The target is the DUF6504 domain-containing protein from Micrococcaceae, and the binder is a nanobody.

Target sequence: MSVDPSAHPAAATVWTTPAGAPERLVWCGRRFVVVAKPIAWMDRTSWWESPVRVAAGQAAQVVERPMWQVTAKALDNAELLIFDLAVSSGDQWPITAVYD
Starting nanobody, the first current lead: QVQLAESGGGLVQPGGSLRLSCSASGGSSDFLLMGWYRQAPGKQRELVASIDDMGGGDTNYADSVKGRFTISRDNVEKRVYLEMNNLKPEDTAVYYCNALWNYDDYWGQGTQVTVSS

In silico complex, binder last:
């Protein structure tokens, strides 16, 4: 069943390995487990998204956002989805894309 | 290297029962998810039941087997079981054990279950 990524919650609850890689997640009330080695990268698309007005004495900062792409299997029906996740300090990680 | 071995399949009359067992060898820790799939001739492989490693083991069942099949796991012995009761001819299929470890799915060779009078 296809999922419309633009119409769904923009975050998942994520559990990680001790090394920080995603291992399981909950999204739209559905539990998923990661079934392939996650792919990591750093998102550096933010130079022009930095504050355009920098307070006196502060330089605009380059924002690097750690990202993971995971292939995950739904526990309820074995559906496979691919998630692009932005790493967060808490357990709620933004989802930037979902593919089926 | 993870290896899965199924047993307990066979021929049974409608209304009968079977218990499938799957043993896992290899791997260094508990498997994140274990389960059973089945594939009948001419059909796609489908999930029958799964059980994860959280707490007492959260379970999921296909609608067609709810109330008749029970999945359980023994983390000490690294086994997963499928108790199949009130078997119907529609349950005839090759049943495959599945386990997830270290970001890989592992599959057994399959065990045939045939429900026929």
């Amino acid at each position: 069943m296809s999922v419309d990524p633009s119409a769904h919650p923009a975050a998942a609850t994520v559990w990680t390995t001790p090394a920080g890689a995603p291992e399981r997640l909950v999204w739209c009330g559905r539990r998923f487990v990661v079934v392939a080695k996650p792919i990591a990268w750093m998102d550096r698309t933010s130079w022009w998204e930095s504050p355009v007005r920098v307070a006196a004495g502060q330089a605009a900062q380059v924002v690097e956002r750690p990202m993971w792409q995971v292939t995950a299997k739904a526990l309820d029906n074995a559906e496979l989805l691919i998630f692009d996740l932005a790493v967060s300090s808490g357990d709620q990680w933004p989802i930037t894309a979902v593919y089926d | 290297q993870v290896q899965l071995a199924e047993s307990g399949g066979g021929l049974v009359q409608p209304g009968g029962s079977l218990r499938l067992s799957c043993s896992a060898s290899g791997g260094s820790s508990d498997f994140l998810l274990m389960g059973w799939y089945r594939q009948a001739p001419g059909k796609q492989r489908e999930l029958v039941a799964s059980i994860d490693d959280m707490g007492g083991g959260d379970t999921n069942y296909a609608d067609s087997v709810k109330g008749r099949f029970t999945i359980s796991r023994d983390n000490v012995e690294k086994r997963v079981y499928l108790e199949m009761n009130n078997l119907k001819p529609e349950d005839t299929a090759v049943y495959y054990c599945n386990a997830l470890w270290n970001y890989d799915d592992y599959w057994g060779q399959g065990t045939q279950v045939t429900v026929s009078s």

Every structure, contact and change in binding described here is computed, and none has been confirmed by measurement. Residue numbers simply count along each chain and do not follow an antibody numbering scheme.

The first variant is M54E/Y103E. In the starting nanobody, Met54 sits in the second binding loop (CDR2) and rests against the target's Arg24. Tyr103, in the third loop (CDR3), lies against the target's Pro22, Val34, Ala36, Lys37 and Pro38; its side chain hydrogen-bonds to the backbone of Pro22, and its own backbone pairs with that of Ala36. The M54E/Y103E variant looks like a much worse binder than the current lead, by prediction, so the lead stays. The model offers no pose reliable enough to show new contacts. A small, charged glutamate probably cannot replace the broad aromatic surface at 103, though the pair leaves each replacement's share unknown.

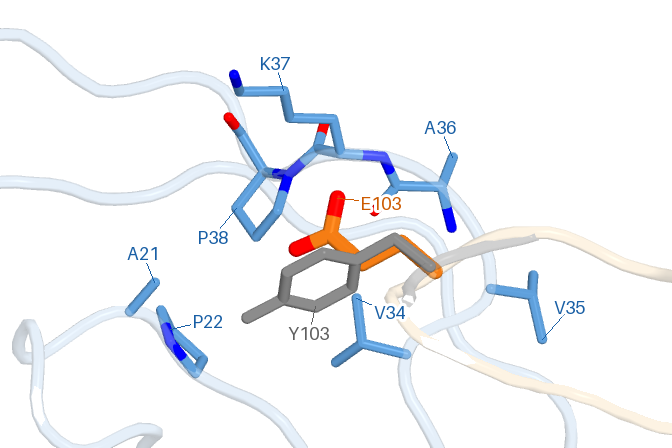
Y103E, laid onto the earlier design's pose, with the target's Pro22, Val34, Ala36, Lys37 and Pro38 among the residues drawn; the old side chain is gray, the new one orange and the target blue. The close-ups each come from a single predicted structure, whose polar contacts are dashed; the text follows the consensus of the predictions, so the two can differ.

The next variant, L32Y/Y103R, returns to Tyr103 and adds a first-loop (CDR1) position. Leu32 lies against the target's Glu23, Arg24 and Val33. Relative to the current lead, L32Y/Y103R probably binds far worse, according to the model, and it is set aside. Again no dependable pose emerges. Arginine gives up the aromatic ring and brings a positive charge close to the target's Lys37, a likely handicap, but L32Y may contribute too.

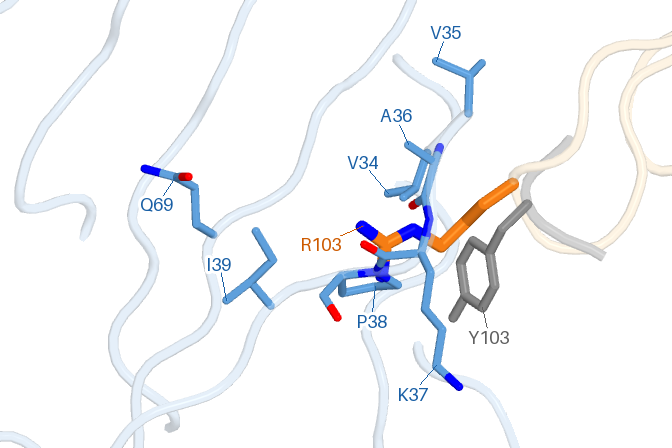
Y103R, laid onto the earlier design's pose, with the target's Val34, Ala36, Lys37 and Pro38 among the residues drawn.

The S50N variant makes a single replacement in the second loop. Ser50 uses its side chain to hydrogen-bond to the backbone of the target's Leu75. The variant's predicted affinity for the target increases, and it becomes the current lead. Asn50 makes the same hydrogen bond, so the listed contacts do not explain the gain. All that can be said is that the larger polar side chain is accommodated.

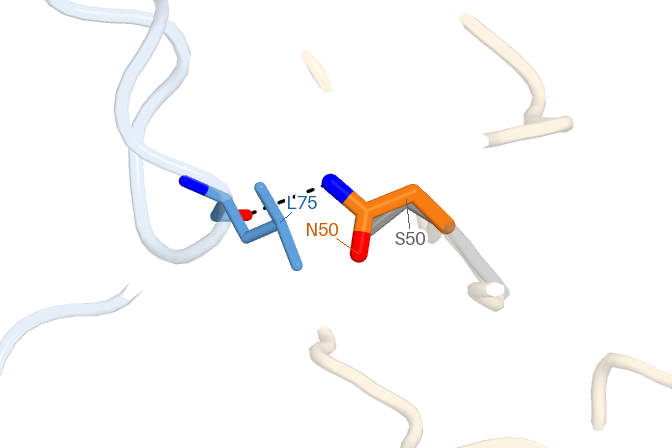
S50N beside the target's Leu75.

The D52Q/D53Y variant changes two neighboring acids in the second loop. In the current lead, Asp52 lightly touches the target's Arg31 and Leu75, while Asp53 forms a salt bridge with Arg24. The binder is altered by both replacements at once, and its grip on the target is predicted to loosen greatly. The lead is unchanged, and no trustworthy pose shows where the new side chains go. Removing two negative charges near two target arginines is a plausible cause, but the pair does not show which loss matters more.

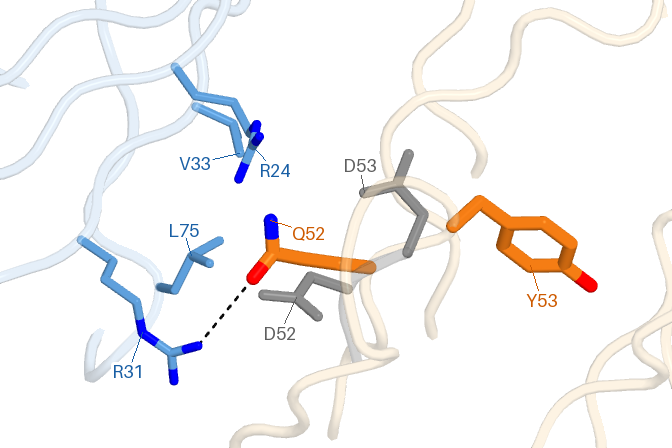
D52Q and D53Y, with the target's Arg24, Arg31, Val33 and Leu75.

The D53E/Y103F variant is gentler: one acid replaces another at 53, and one aromatic ring replaces another at 103. The residues being replaced are the Asp53 that bridges to the target's Arg24 and the Tyr103 that sits along the Pro22 to Pro38 surface. This variant looks like a worse binder than the current lead, again by prediction, and is not carried forward. Glu53 keeps the salt bridge, and the binder's Asp52 now forms one with Arg24 too. Phe103 still covers the same surface and reaches Thr17, but both of Tyr103's hydrogen bonds are gone. Their loss may contribute, although D53E cannot be ruled out.

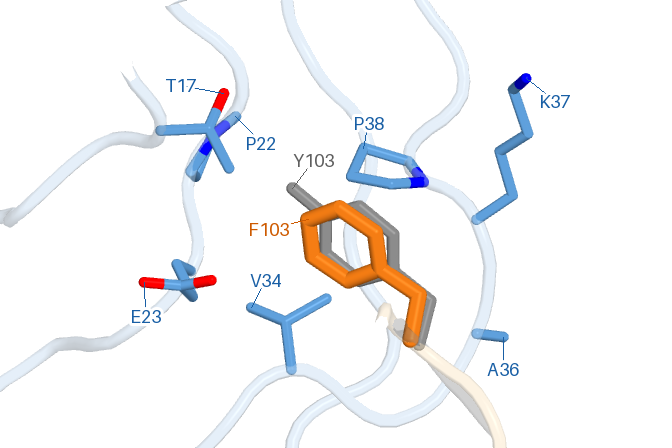
Y103F, with the target's Thr17, Pro22, Val34, Ala36, Lys37 and Pro38 among the residues drawn.

The D58N variant tests one acid near the end of the second loop, where Asp58 forms a salt bridge with the target's Arg31. Relative to the current lead, D58N probably binds about the same, the model suggests, and the lead stays. Asn58 only grazes Arg31. Asparagine is similar in size but uncharged, so in this version of the binder the salt bridge seems to add little overall.

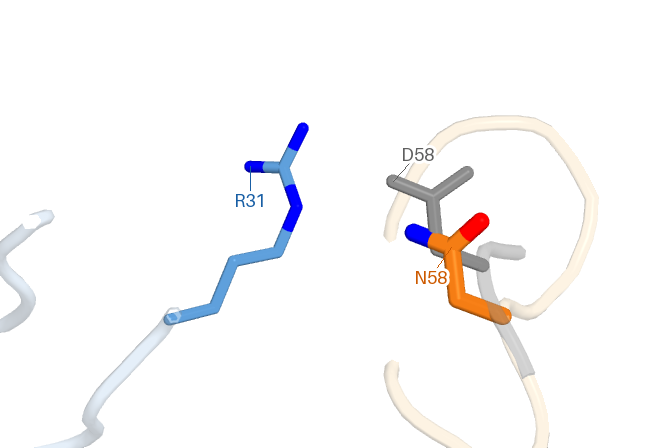
D58N beside the target's Arg31.

The N50S/D105E variant restores the original serine at 50 and lengthens an acid in the third loop. Asn50 hydrogen-bonds to the backbone of the target's Leu75, and Asp105 forms a salt bridge with Lys73. The variant's affinity is predicted to be maintained, so the lead is kept. Ser50 now only brushes Leu75, while the binder's Asn60 hydrogen-bonds to that residue's backbone. Glu105 keeps the salt bridge and also rests on Val35. Retaining the negative charge probably helps, but the two replacements could also be offsetting each other.

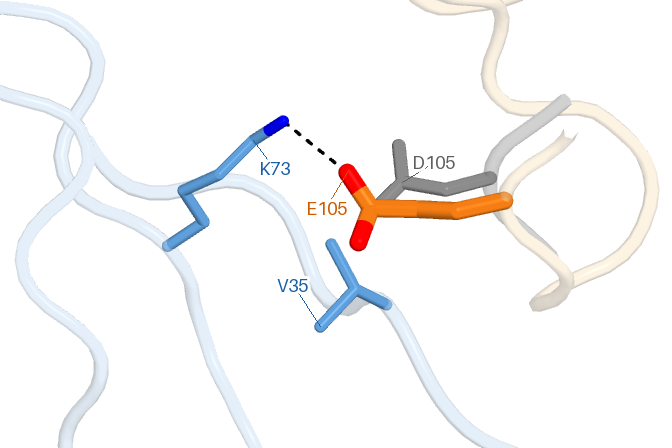
D105E, with the target's Val35 and Lys73.

The L32M/Y103T variant swaps one greasy side chain for another at 32, where leucine touches Glu23, Arg24 and Val33 of the target, and puts a small polar residue in place of the ring at 103. The binder is altered at both positions, and its modelled grip on the target is loosened severely. The lead does not change, and no pose is firm enough to interpret. Threonine is far smaller than tyrosine and probably leaves much of the surface uncovered, though L32M was not tested alone.

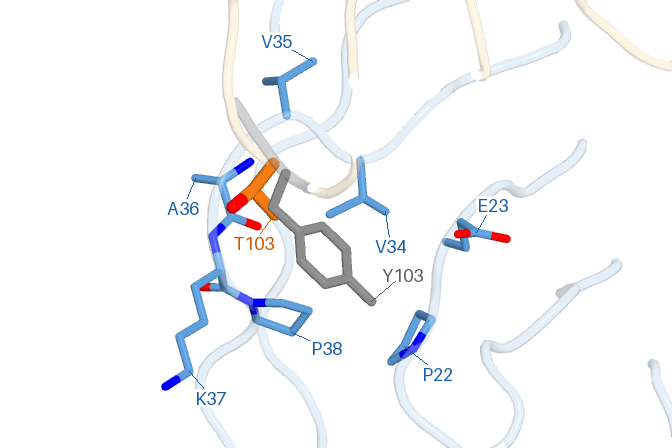
Y103T, laid onto the earlier design's pose, with the target's Pro22, Val34, Ala36, Lys37 and Pro38 among the residues drawn.

The D53G variant removes the whole side chain that forms a salt bridge with the target's Arg24. It looks like a worse binder than the current lead, in the model's estimate, and the lead stands. Gly53 barely meets Arg24. The binder's Asp52 picks up a salt bridge with that arginine, but apparently does not make up for the loss. Because this is a single replacement, it ties the decline to position 53, and the missing negative charge is the likely reason.

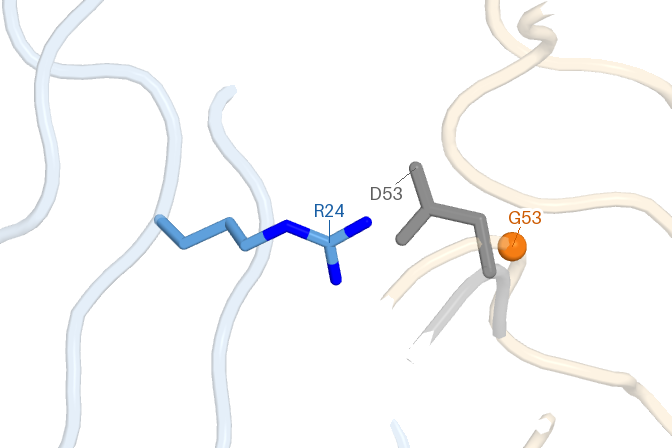
D53G beside the target's Arg24.

The D105H variant replaces the third-loop acid that pairs with the target's Lys73. Relative to the current lead, D105H probably binds worse, as computed, and goes no further. His105 rests on Val35 but has no salt bridge to Lys73. Some neighboring contacts also disappear, including the backbone pairing between the binder's Tyr103 and Ala36. Histidine cannot supply the negative charge that suits a lysine, which likely accounts for at least part of the decline.

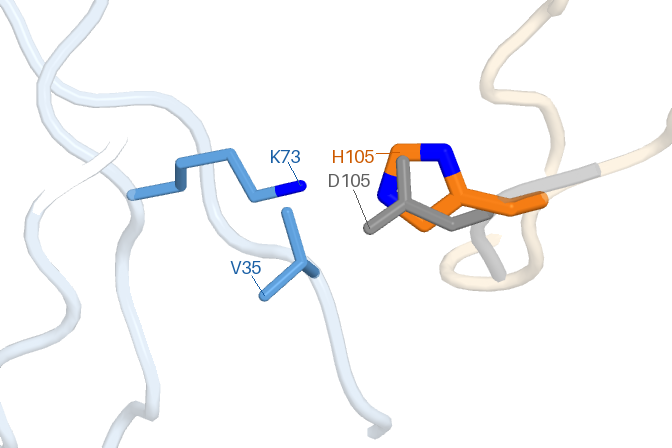
D105H, with the target's Val35 and Lys73.

The Y103F/D104N variant brings phenylalanine back to 103, this time beside a change at 104, where aspartate only lightly touches the target's Val35. The variant's predicted affinity increases, and it becomes the current lead. Phe103 loses the side-chain hydrogen bond to Pro22 but keeps the backbone pairing with Ala36, and its contacts spread to Thr17, Ala21 and Glu23. Asn104 touches Val35 as lightly as before. The broader contact of a nonpolar ring is a reasonable explanation, but D104N also removes a charge, and the two effects are not separated.

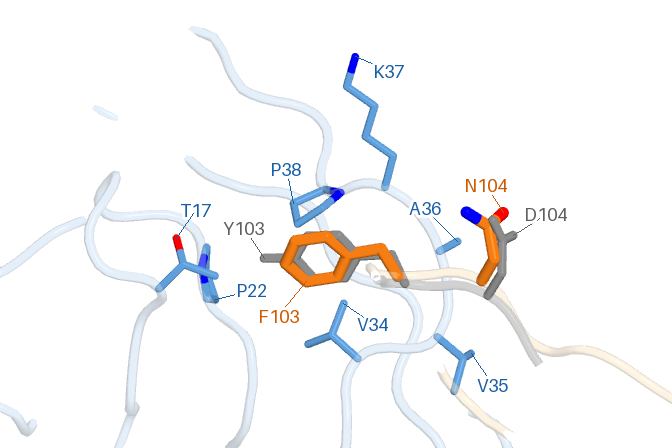
Y103F and D104N, with the target's Thr17, Pro22, Val34, Val35, Ala36, Lys37 and Pro38.

The D58E/F103V variant lengthens the acid facing the target's Arg31 and trims the new Phe103 to valine. The binder is altered at both sites, and its grip on the target is predicted to loosen greatly, so the lead holds. No pose can be relied on. Valine is nonpolar like phenylalanine but much smaller and not aromatic, so it probably covers less of the target, though D58E may share the blame.

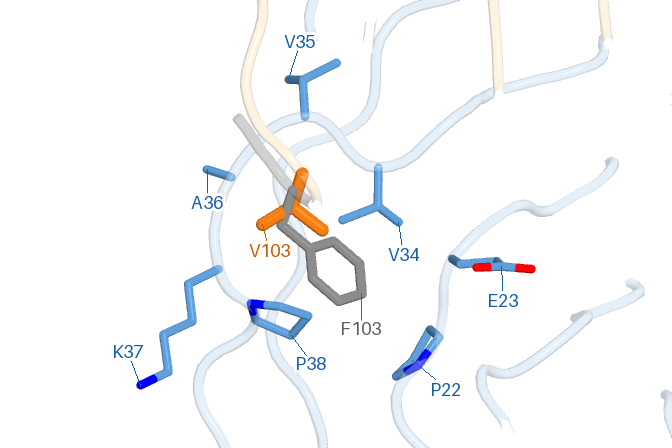
F103V, with the target's Pro22, Val34, Ala36, Lys37 and Pro38 among the residues drawn.

The D52T/M54W variant changes two second-loop positions. In the current lead, Asp52 forms a salt bridge with the target's Arg31, and Met54 rests on Arg24. The variant looks like a better binder than the current lead, by prediction, and takes its place. Thr52 only grazes Leu75, but Trp54 covers Arg24, Val33 and Leu75, and the binder's Asn60 gains a hydrogen bond to Arg31. Asp53 loses its salt bridge with Arg24. The large aromatic surface of tryptophan probably outweighs the lost charge pairs, though the effect of D52T is not isolated.

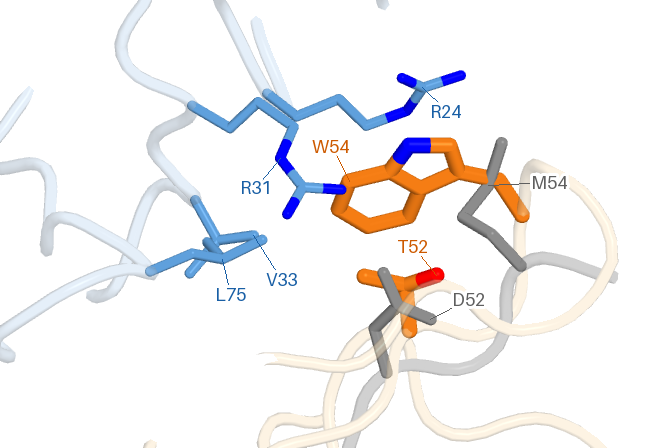
D52T and M54W, with the target's Arg24, Arg31, Val33 and Leu75.

The T52D/D58N variant restores aspartate at 52 and removes the acid at 58, whose salt bridge with the target's Arg31 is still present in the current lead. Relative to that lead, T52D/D58N probably binds far worse, the model indicates, and it is dropped. Asp52 now rests on Leu75 instead of pairing with Arg31, and Asn58 barely reaches that arginine. Trp54 leaves Val33 and Leu75 for Trp15 and Arg31, and although Asp53 regains its bridge to Arg24, Asn60 loses its bond to Arg31. The displaced tryptophan and the missing charge at 58 may both matter.

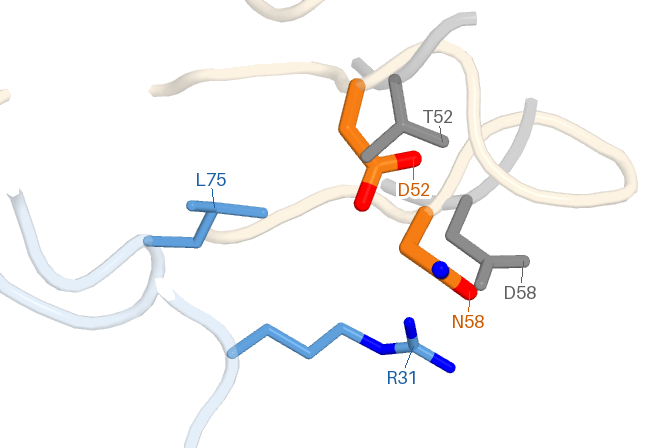
T52D and D58N, with the target's Arg31 and Leu75.

The L32N/L33E variant makes two first-loop leucines polar. Leu32 lies against the target's Glu23 and Val33, and Leu33 against Leu75. The variant's affinity is predicted to decrease sharply, and the lead is unchanged. There is no convincing pose. Polar or charged side chains are a poor match for the nonpolar Val33 and Leu75, a likely reason, but the pair does not rank the two positions.

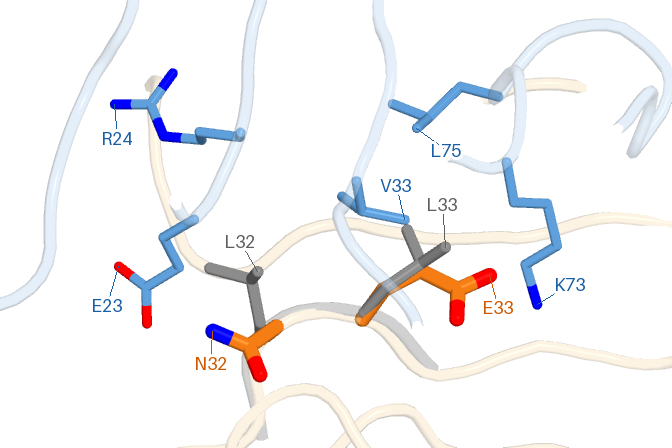
L32N and L33E, laid onto the earlier design's pose, with the target's Glu23, Arg24, Val33, Lys73 and Leu75.

The D58N variant now appears alone in the current lead, where Asp58 forms a salt bridge with the target's Arg31. The binder is altered only at this site, and its grip on the target is computed to be greatly loosened, so the lead stays. No reliable pose shows what Asn58 does. The same replacement was nearly neutral earlier, when Asp52 and Met54 were present. The negative charge at 58 therefore seems to matter more in the newer setting, though the contacts do not show why.

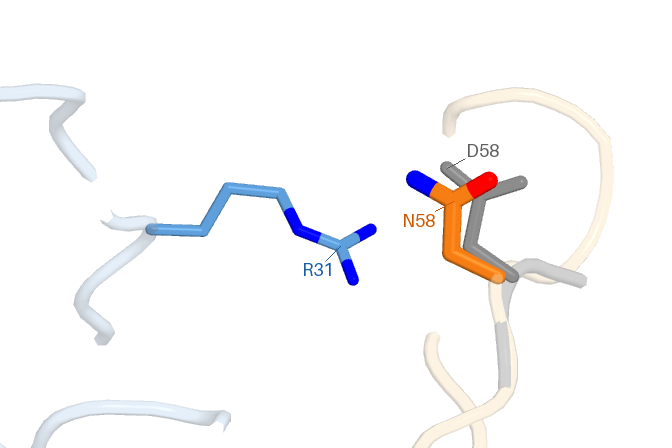
D58N, laid onto the earlier design's pose, beside the target's Arg31.

The L32F/F103M variant puts a ring at 32 and removes one at 103. Leu32 touches Glu23 and Val33 of the target, while Phe103 covers the stretch from Thr17 to Pro38. This variant looks like a much worse binder than the current lead, by prediction, and is not adopted. The model again yields no dependable pose. Methionine is nonpolar but lacks the flat aromatic ring, which may be what this surface favors, although L32F could also be harmful.

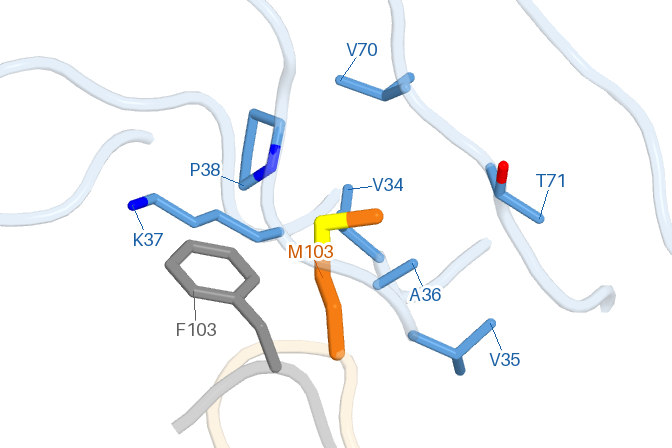
F103M, laid onto the earlier design's pose, with the target's Val34, Val35, Ala36, Lys37 and Pro38 among the residues drawn.

The best design overall is therefore the lead that came from D52T/M54W, which also carries S50N, Y103F and D104N. It is predicted to bind far better than the starting nanobody.

Best design: QVQLAESGGGLVQPGGSLRLSCSASGGSSDFLLMGWYRQAPGKQRELVANITDWGGGDTNYADSVKGRFTISRDNVEKRVYLEMNNLKPEDTAVYYCNALWNFNDYWGQGTQVTVSS

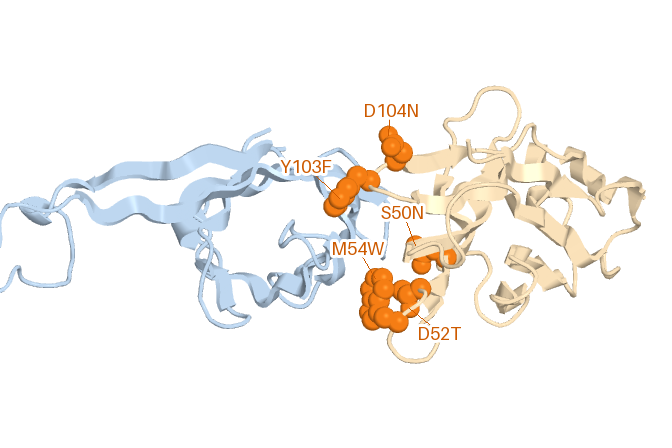
The whole complex, with the target in pale blue, the binder in pale orange and the side chains that differ from the start shown as orange spheres.

Taken together, the predictions favor a binder that lays an aromatic ring across the target's Pro22, Val34, Ala36, Lys37 and Pro38. Position 103 does this job. Tyrosine serves there, and phenylalanine does better alongside D104N but not alongside D53E. Glutamate, arginine, threonine, valine and methionine all appear in much weaker variants, though always with a second replacement.

Around that ring, the target offers positive charges that call for acids. Position 105 wants a negative charge facing Lys73: glutamate appears tolerable, while histidine costs affinity. Position 58 is best kept as aspartate opposite Arg31, above all once Thr52 and Trp54 are in place. At 53, glycine is unfavorable in the earlier setting, where aspartate pairs with Arg24. That pairing is absent from the best design, so its value there is untested.

Position 54 appears to suit a broad aromatic side chain that can cover Arg24, Val33 and Leu75, though tryptophan's benefit arrived together with D52T. Positions 32 and 33 are best left as leucines against Val33 and Leu75, since every variant that changes them falls far behind, always with another replacement present. At 50, a small polar side chain that can hydrogen-bond to the backbone of Leu75 fits, with asparagine favored over serine in the only direct comparison.

The main things to avoid are shrinking or charging the residue at 103, removing the acids that face Lys73 and Arg31, and assuming that a replacement harmless in one version of the binder will stay harmless in the next.